# Side-chain changes in a minibinder against a DUF1653 protein

A surface that mixes greasy and charged groups poses a double problem: a binder must cover the first without stranding the second away from water. The site on this target, a DUF1653 domain-containing protein from Betaproteobacteria, is such a mixture.

Target sequence: MTPFPIDKPEPGQTFRHTDGGLYRFEGVARDSRDTAPLYIYKHLWPFDPLVWARPAIEWAGRFTAIPLSAVQEAMKGDRVAAQVQVIQAKEARRALPG

Starting 88-residue binder: NYFDVDVYLDDNGTATLLVRDREDDDGEYPVLTARRDSGNVYRFTTDYQRQNTGSRLLLTFTVTENEDGSIDVEAGRNIEVDVRLFRR

Structure prediction before any mutation:
Amino acid sequence: MTPFPIDKPEPGQTFRHTDGGLYRFEGVARDSRDTAPLYIYKHLWPFDPLVWARPAIEWAGRFTAIPLSAVQEAMKGDRVAAQVQVIQAKEARRALPG
Amino acid sequence: NYFDVDVYLDDNGTATLLVRDREDDDGEYPVLTARRDSGNVYRFTTDYQRQNTGSRLLLTFTVTENEDGSIDVEAGRNIEVDVRLFRR
């Protein structure tokens, strides 16, 4: 069996952000200012759960699909250590031009 | 702390906020919803750990819609908020 890469998120599908944070995709909304699609997604790990939005066009550059089992396994780990790693990844990204 | 908040007032007495933290340039927005608290007042409260610093943030906004269509916004101490209001 050959798995296909997932180009479009589906509700309930889980993702890893480039900074290491883990999320669940919830759905699509439209920005009322310019009708641009916004992807709605929920943070799962390692910070507090919160619902987020971003322009849909940014999704493929930021998120990689992962199985739910990988999320569940990660959530057994050290939350504070995972938070430190995400913060460090965000700081490293901001230190780079462009 | 400095935030841009886009407030979308719905016809059914609810509001949706897209809250952009100017100190975090990742391009994502916490999505908050609230319902009318008392006539012309909408109260939004969340308490979350910021993902860019790990620090706790109590994010509380009160939006009051005045009779002339203008809005007043109150936020917590040491929080600056610029608000834009949108209706559907």

All structures and binding effects described here were computed, not measured. Each trial changed the binder serving as the running best, initially the starting design.

## Trial 1

Glutamate 28 was changed to proline and tyrosine 48 to glutamine. The starting design had no reliable placement on the target, so its contacts were unknown. Against the running best, predicted binding was inferior. The variant also lacked a dependable pose.

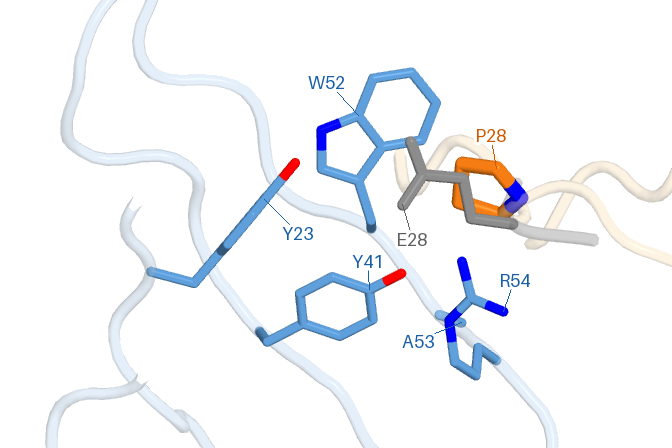
Glutamate 28 to proline (old side chain gray, new orange), with target Tyr23, Tyr41, Trp52 and Arg54 in blue. Throughout, dashed lines are the polar contacts of just the one model drawn; the discussion ignores those that don't recur across predictions.

## Trial 2

Glutamate 23, in a loop, was changed to tryptophan. Modelled binding was impaired, and the added aromatic surface brought no settled interface.

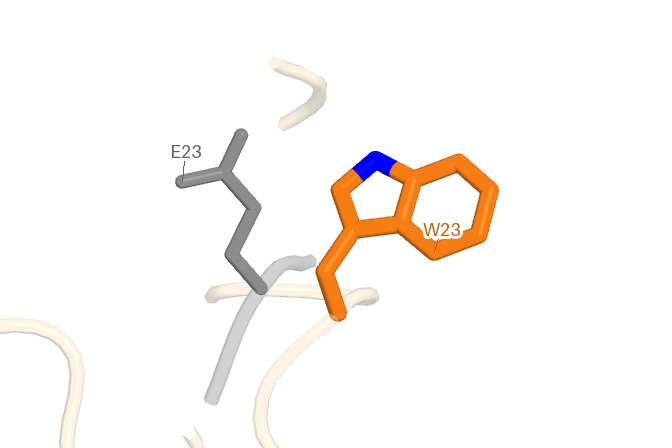
Glutamate 23 to tryptophan, with no target residue near enough to draw.

## Trial 3

Tyrosine 48, in strand 4, was changed to histidine, a smaller ring. Predicted binding strength shrank, with no trustworthy contacts to explain why.

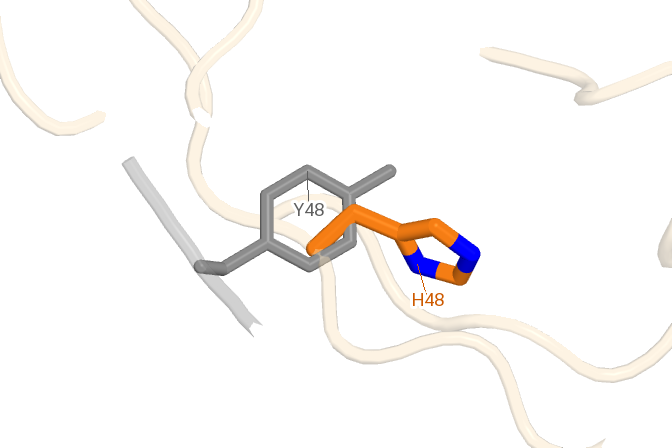
Tyrosine 48 to histidine, with the old binder overlaid on the new pose and no target residue nearby.

## Trial 4

Loop aspartate 25 was changed to proline, and phenylalanine 86, in strand 8, to methionine. The substitutions reduced predicted affinity, and placement stayed uncertain.

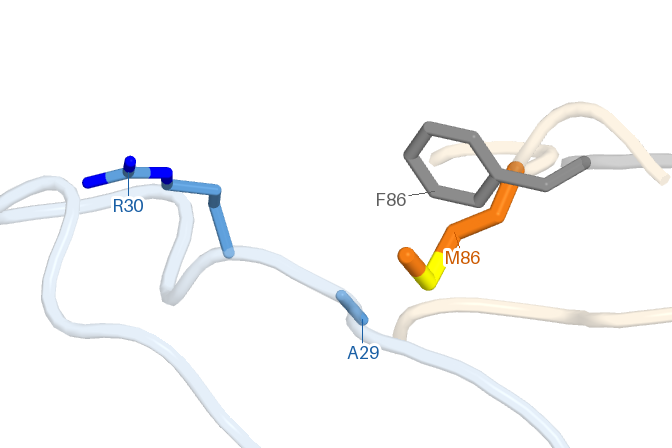
Phenylalanine 86 to methionine, overlaid on the new pose, with target Ala29 and Arg30.

## Trial 5

Aspartate 21, in strand 2, was changed to phenylalanine, and loop glutamine 51 to proline. Applied to the running best, the pair disfavored modelled binding and left the interface undefined.

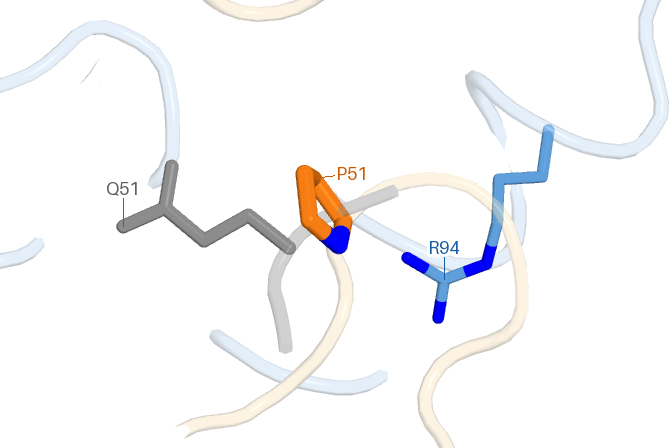
Glutamine 51 to proline, overlaid on the new pose, with target Arg94.

## Trial 6

Leucine 32, in strand 3, was changed to tyrosine, and tyrosine 48 to threonine. The binder was predicted to end up binding worse, again without a credible pose.

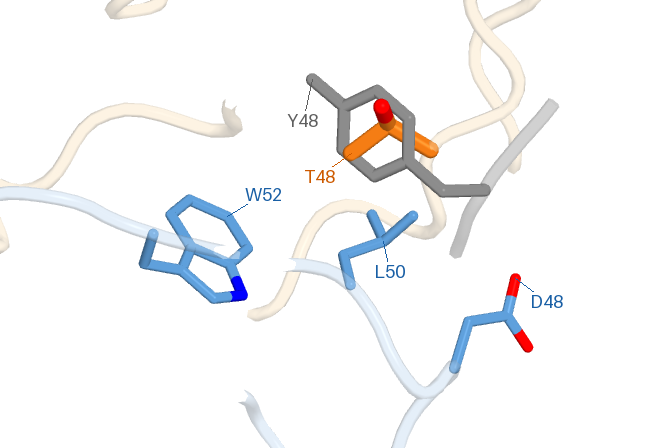
Tyrosine 48 to threonine, with target Asp48, Leu50 and Trp52.

## Trial 7

Glutamate 23 was changed to leucine and aspartate 25 to asparagine, removing negative charge from a loop. Computed binding was inferior to the running best's, and no contacts could be assigned.

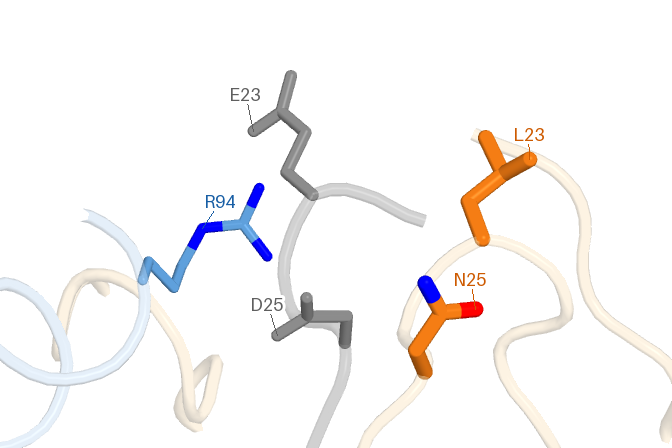
Glutamate 23 to leucine and aspartate 25 to asparagine, with target Arg94.

## Trial 8

Tyrosine 48 was changed to arginine, and arginine 56, in strand 5, to lysine. Predicted binding was impaired and the pose unresolved. Every variant replacing binder Tyr48 had lost ground, suggesting a useful residue, although only histidine was tested alone.

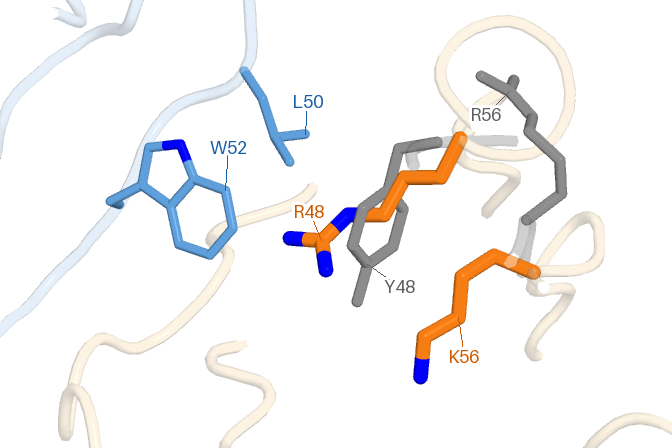
Tyrosine 48 to arginine and arginine 56 to lysine, overlaid on the new pose, with target Leu50 and Trp52.

## Trial 9

Proline 30 was changed to isoleucine and glutamine 49 to leucine, making strands 3 and 4 greasier. Expected binding strength shrank, and docking remained ambiguous.

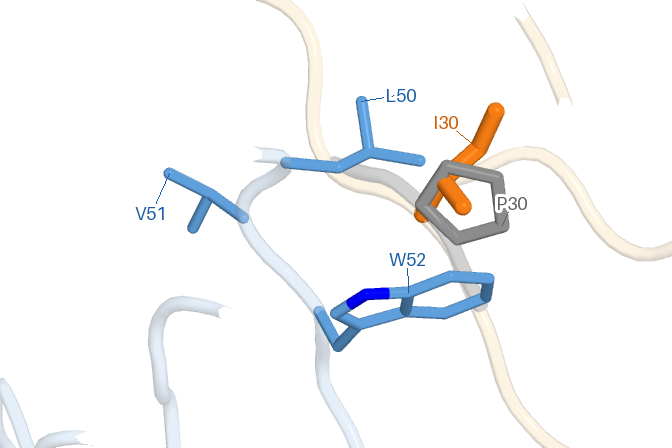
Proline 30 to isoleucine, with target Leu50, Val51 and Trp52.

## Trial 10

Tyrosine 8, in strand 1, was changed to asparagine, and loop glutamate 28 to histidine. The substitutions greatly enhanced predicted affinity, and both were carried forward.

A well-defined pose emerged. Binder Asn8 hydrogen-bonded to target Ser32, while His28 nestled against target Tyr23, Tyr41, Trp52 and Arg54 and hydrogen-bonded to Tyr41. A polar ring plausibly suited these aromatic neighbors better than a carboxylate, but neither change was isolated.

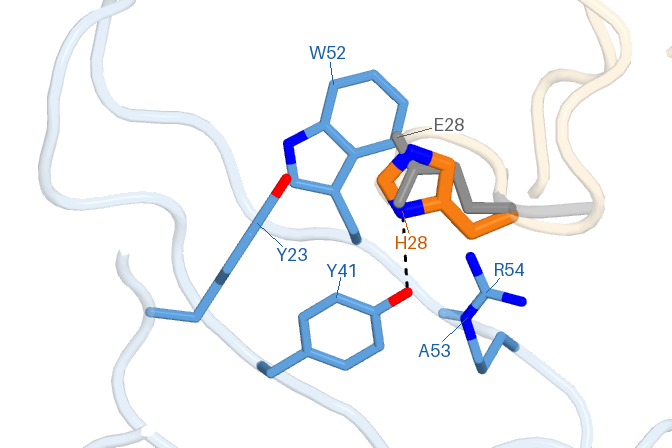
Glutamate 28 to histidine, with target Tyr23, Tyr41, Trp52 and Arg54.

## Trial 11

Aspartate 6, in strand 1, was changed to proline, and loop aspartate 24 to asparagine. The old residues formed salt bridges with target Arg33 and Arg94, respectively, though Asp6 also lay near the like-charged target Asp31. Together the changes disfavored predicted binding.

Binder Pro6 made no lasting contact, and Asn24 only grazed target Trp52. Hydrogen bonds to target Ser32 and Arg54 disappeared, while binder Phe3 reached target Leu38. Lost charge pairing or a proline-distorted strand could explain the decline.

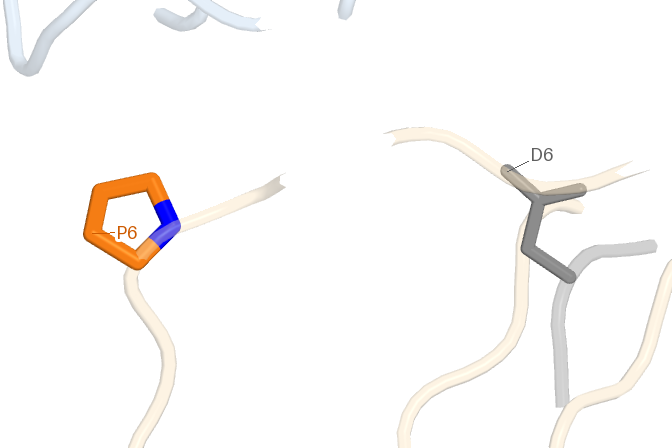
Aspartate 6 to proline, overlaid on the new pose, with no target residue nearby.

## Trial 12

Loop aspartate 26 was changed to methionine. Although close to target Asp19, the aspartate had formed salt bridges with target Lys90 and Arg93 and a backbone hydrogen bond to target Arg54. The binder was predicted to bind far worse.

It could no longer be placed reliably. The carboxylate probably anchored the loop among basic residues, which an uncharged methionine could not do.

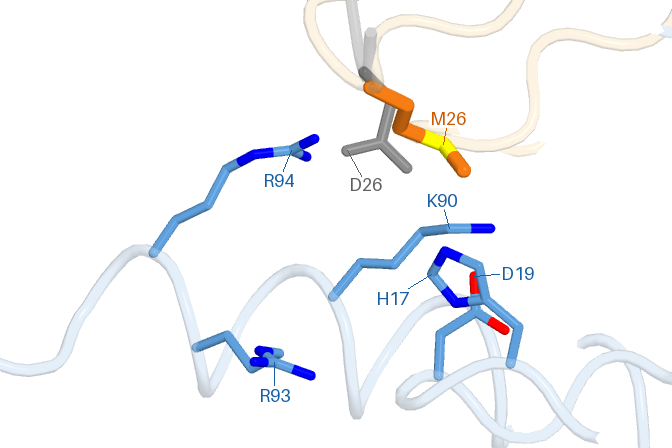
Aspartate 26 to methionine, with target His17, Asp19, Lys90, Arg93 and Arg94.

## Trial 13

Threonine 46, in strand 4, was changed to glutamine, and loop asparagine 52 to aspartate. The threonine had brushed target Leu50, and the asparagine had skimmed target Ile87, Lys90 and Arg94. Predicted binding was superior, and the variant became the running best.

Binder Gln46 rested on target Leu50, and Asp52 paired with target Arg94, as did binder Asp25. Binder Asp26 gained a hydrogen bond to target His17 and a salt bridge to target Arg54, while strand 1 lost its bonds to target Ser32 and Arg33. Longer reach and complementary charge may both have contributed.

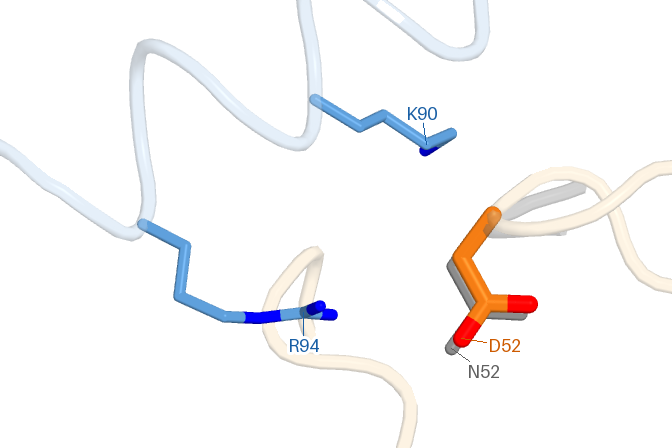
Asparagine 52 to aspartate, with target Lys90 and Arg94.

## Trial 14

Aspartate 52 was changed to lysine, and arginine 87, in strand 8, to glutamine. They had formed salt bridges with target Arg94 and Asp31, respectively, and the arginine also lay against target Arg33. Modelled binding strength shrank sharply.

The defined pose was lost. Lysine was probably repelled by the target's basic helix, though removing the arginine may have added to the damage.

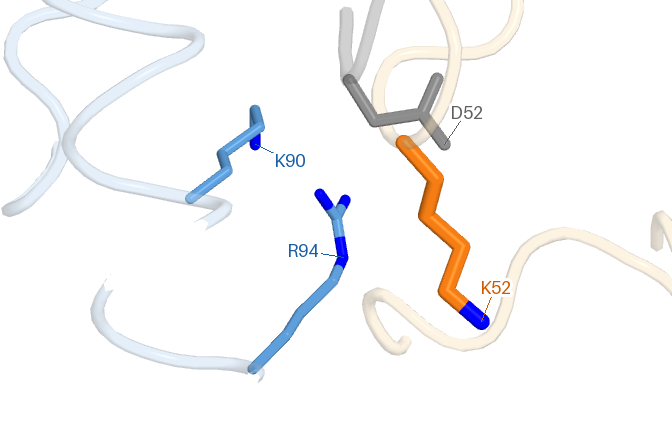
Aspartate 52 to lysine, with target Lys90 and Arg94.

## Trial 15

Histidine 28, which touched target Tyr23, Tyr41, Trp52 and Arg54, was changed to asparagine. The substitution reduced predicted affinity.

The asparagine kept contact with Trp52 and Arg54 but lost the tyrosines, and binder Gln49 lost its hydrogen bond to the backbone of target Asp48. In this design, the ring's reach toward the tyrosines apparently mattered.

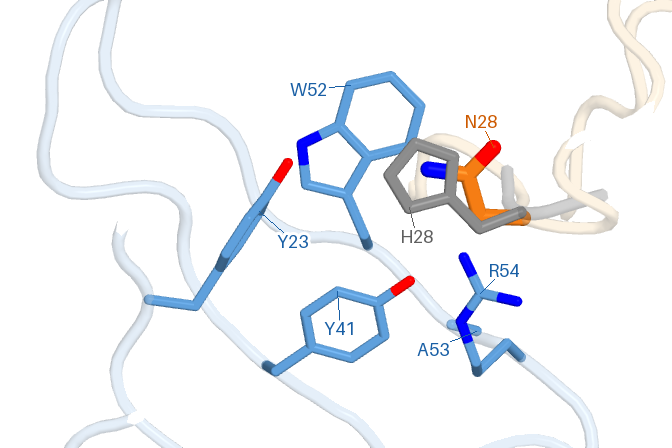
Histidine 28 to asparagine, with target Tyr23, Tyr41, Trp52 and Arg54.

## Trial 16

Proline 30, lying in strand 3 against target Leu50 and Trp52, was changed to leucine. The change strongly favored predicted binding and was kept.

Leucine touched the same residues, while binder His28 withdrew from target Tyr41 and binder Asp25 lost its salt bridge to target Arg94. The contacts alone did not explain the gain. Leucine may have covered the hydrophobic patch more fully or made the strand more regular. Isoleucine had fared differently in trial 9, but it branches nearer the backbone and came with another change in an unplaced binder.

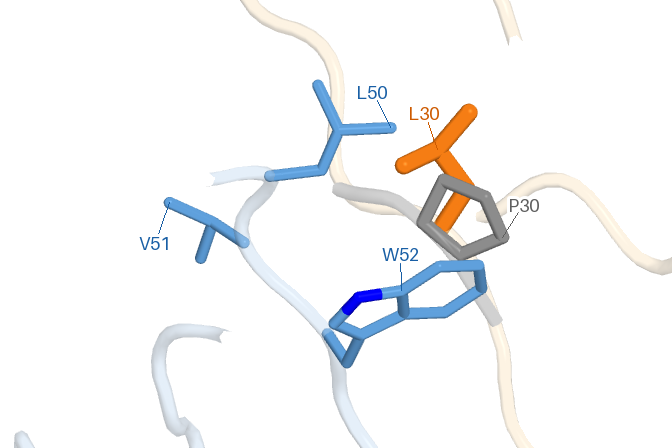
Proline 30 to leucine, with target Leu50, Val51 and Trp52.

## Trial 17

Aspartate 52 was changed to asparagine and arginine 87 to histidine. The aspartate now only skirted target Ile87, Lys90 and Arg94, while the arginine paired with target Asp31 and hydrogen-bonded to target Ser32. The binder was expected to bind about as well as before, and neither change was kept.

Binder Asn52 stayed peripheral. His87 lost the salt bridge but leaned on target Ser32 and retained that hydrogen bond. Neither original charge seemed essential in this background.

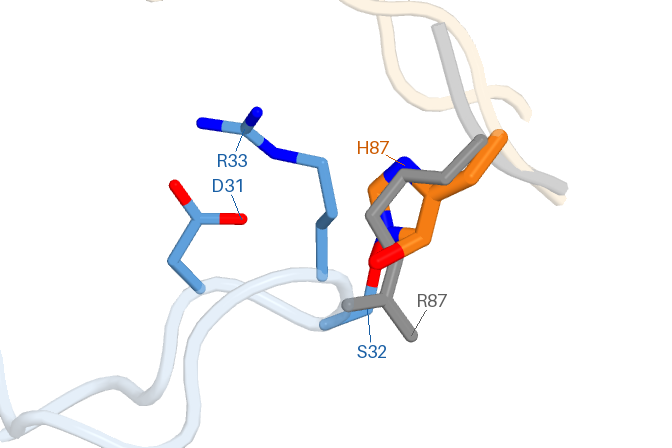
Arginine 87 to histidine, with target Asp31, Ser32 and Arg33.

## Trial 18

Histidine 28, now touching only target Trp52, was changed to alanine. Computed binding was indistinguishable from that of the running best, which was retained.

Alanine also contacted Trp52. Unlike in trial 15, there were no tyrosine contacts to lose, which probably made the ring dispensable.

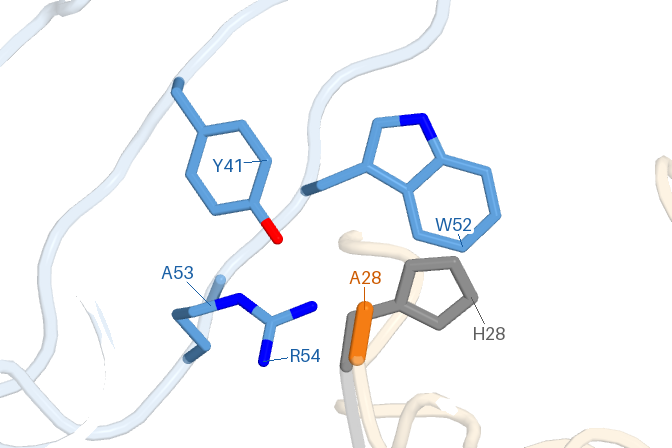
Histidine 28 to alanine, with target Tyr41, Trp52, Ala53 and Arg54.

## Trial 19

Glutamine 49, resting on target Phe47, was changed to lysine. Predicted binding was essentially unchanged, and glutamine stayed.

Lysine kept that contact, touched and hydrogen-bonded to target Gln83, and bonded through its backbone to target Asp48. Binder Tyr48 also met target Asp48 and Leu50. The cost of desolvating and ordering lysine may have offset these additions.

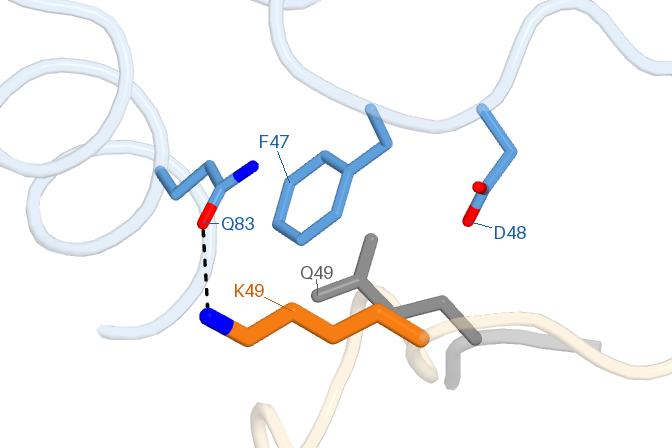
Glutamine 49 to lysine, with target Phe47, Asp48 and Gln83.

## What the target wants from a binder

The overall best design came from trial 16 and carried Asn8, His28, Leu30, Gln46 and Asp52. It had a confidently modelled interface and was predicted to bind far better than the start.

Final sequence: NYFDVDVNLDDNGTATLLVRDREDDDGHYLVLTARRDSGNVYRFTQDYQRQDTGSRLLLTFTVTENEDGSIDVEAGRNIEVDVRLFRR

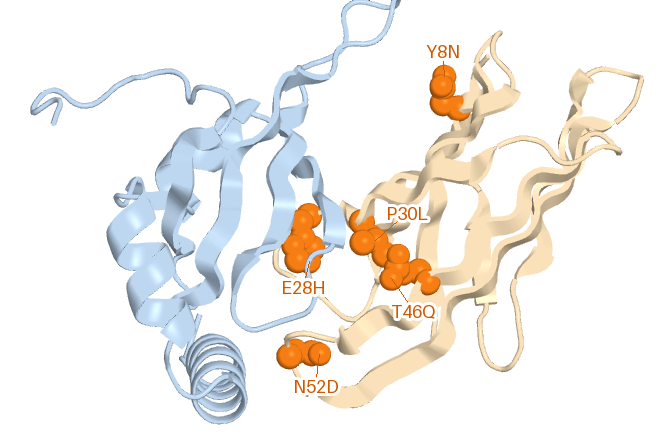
The final complex, with the target pale blue, the binder pale orange and changed side chains as orange spheres.

The predictions favor a binder that pairs with the target's strand and covers its hydrophobic side chains. Binder Tyr29 and Val31 made backbone hydrogen bonds with target Ala53 and Val51, while Leu30 covered target Leu50 and Trp52. They also favor aspartate at binder position 26, which finally engaged target His17, Arg54 and Arg62.

Around this core, binder Gln46, Gln49 and Gln51 lay against target Leu50 or Phe47, and binder Arg56 and Arg87 paired with target Asp48 and Asp31, respectively. Positions 28, 49 and 87 tolerated the replacements tried once Leu30 was present. The predictions argue against removing the acid at 26, keeping proline at 30 and, less certainly, placing positive charge at 52 beside the target's basic helix.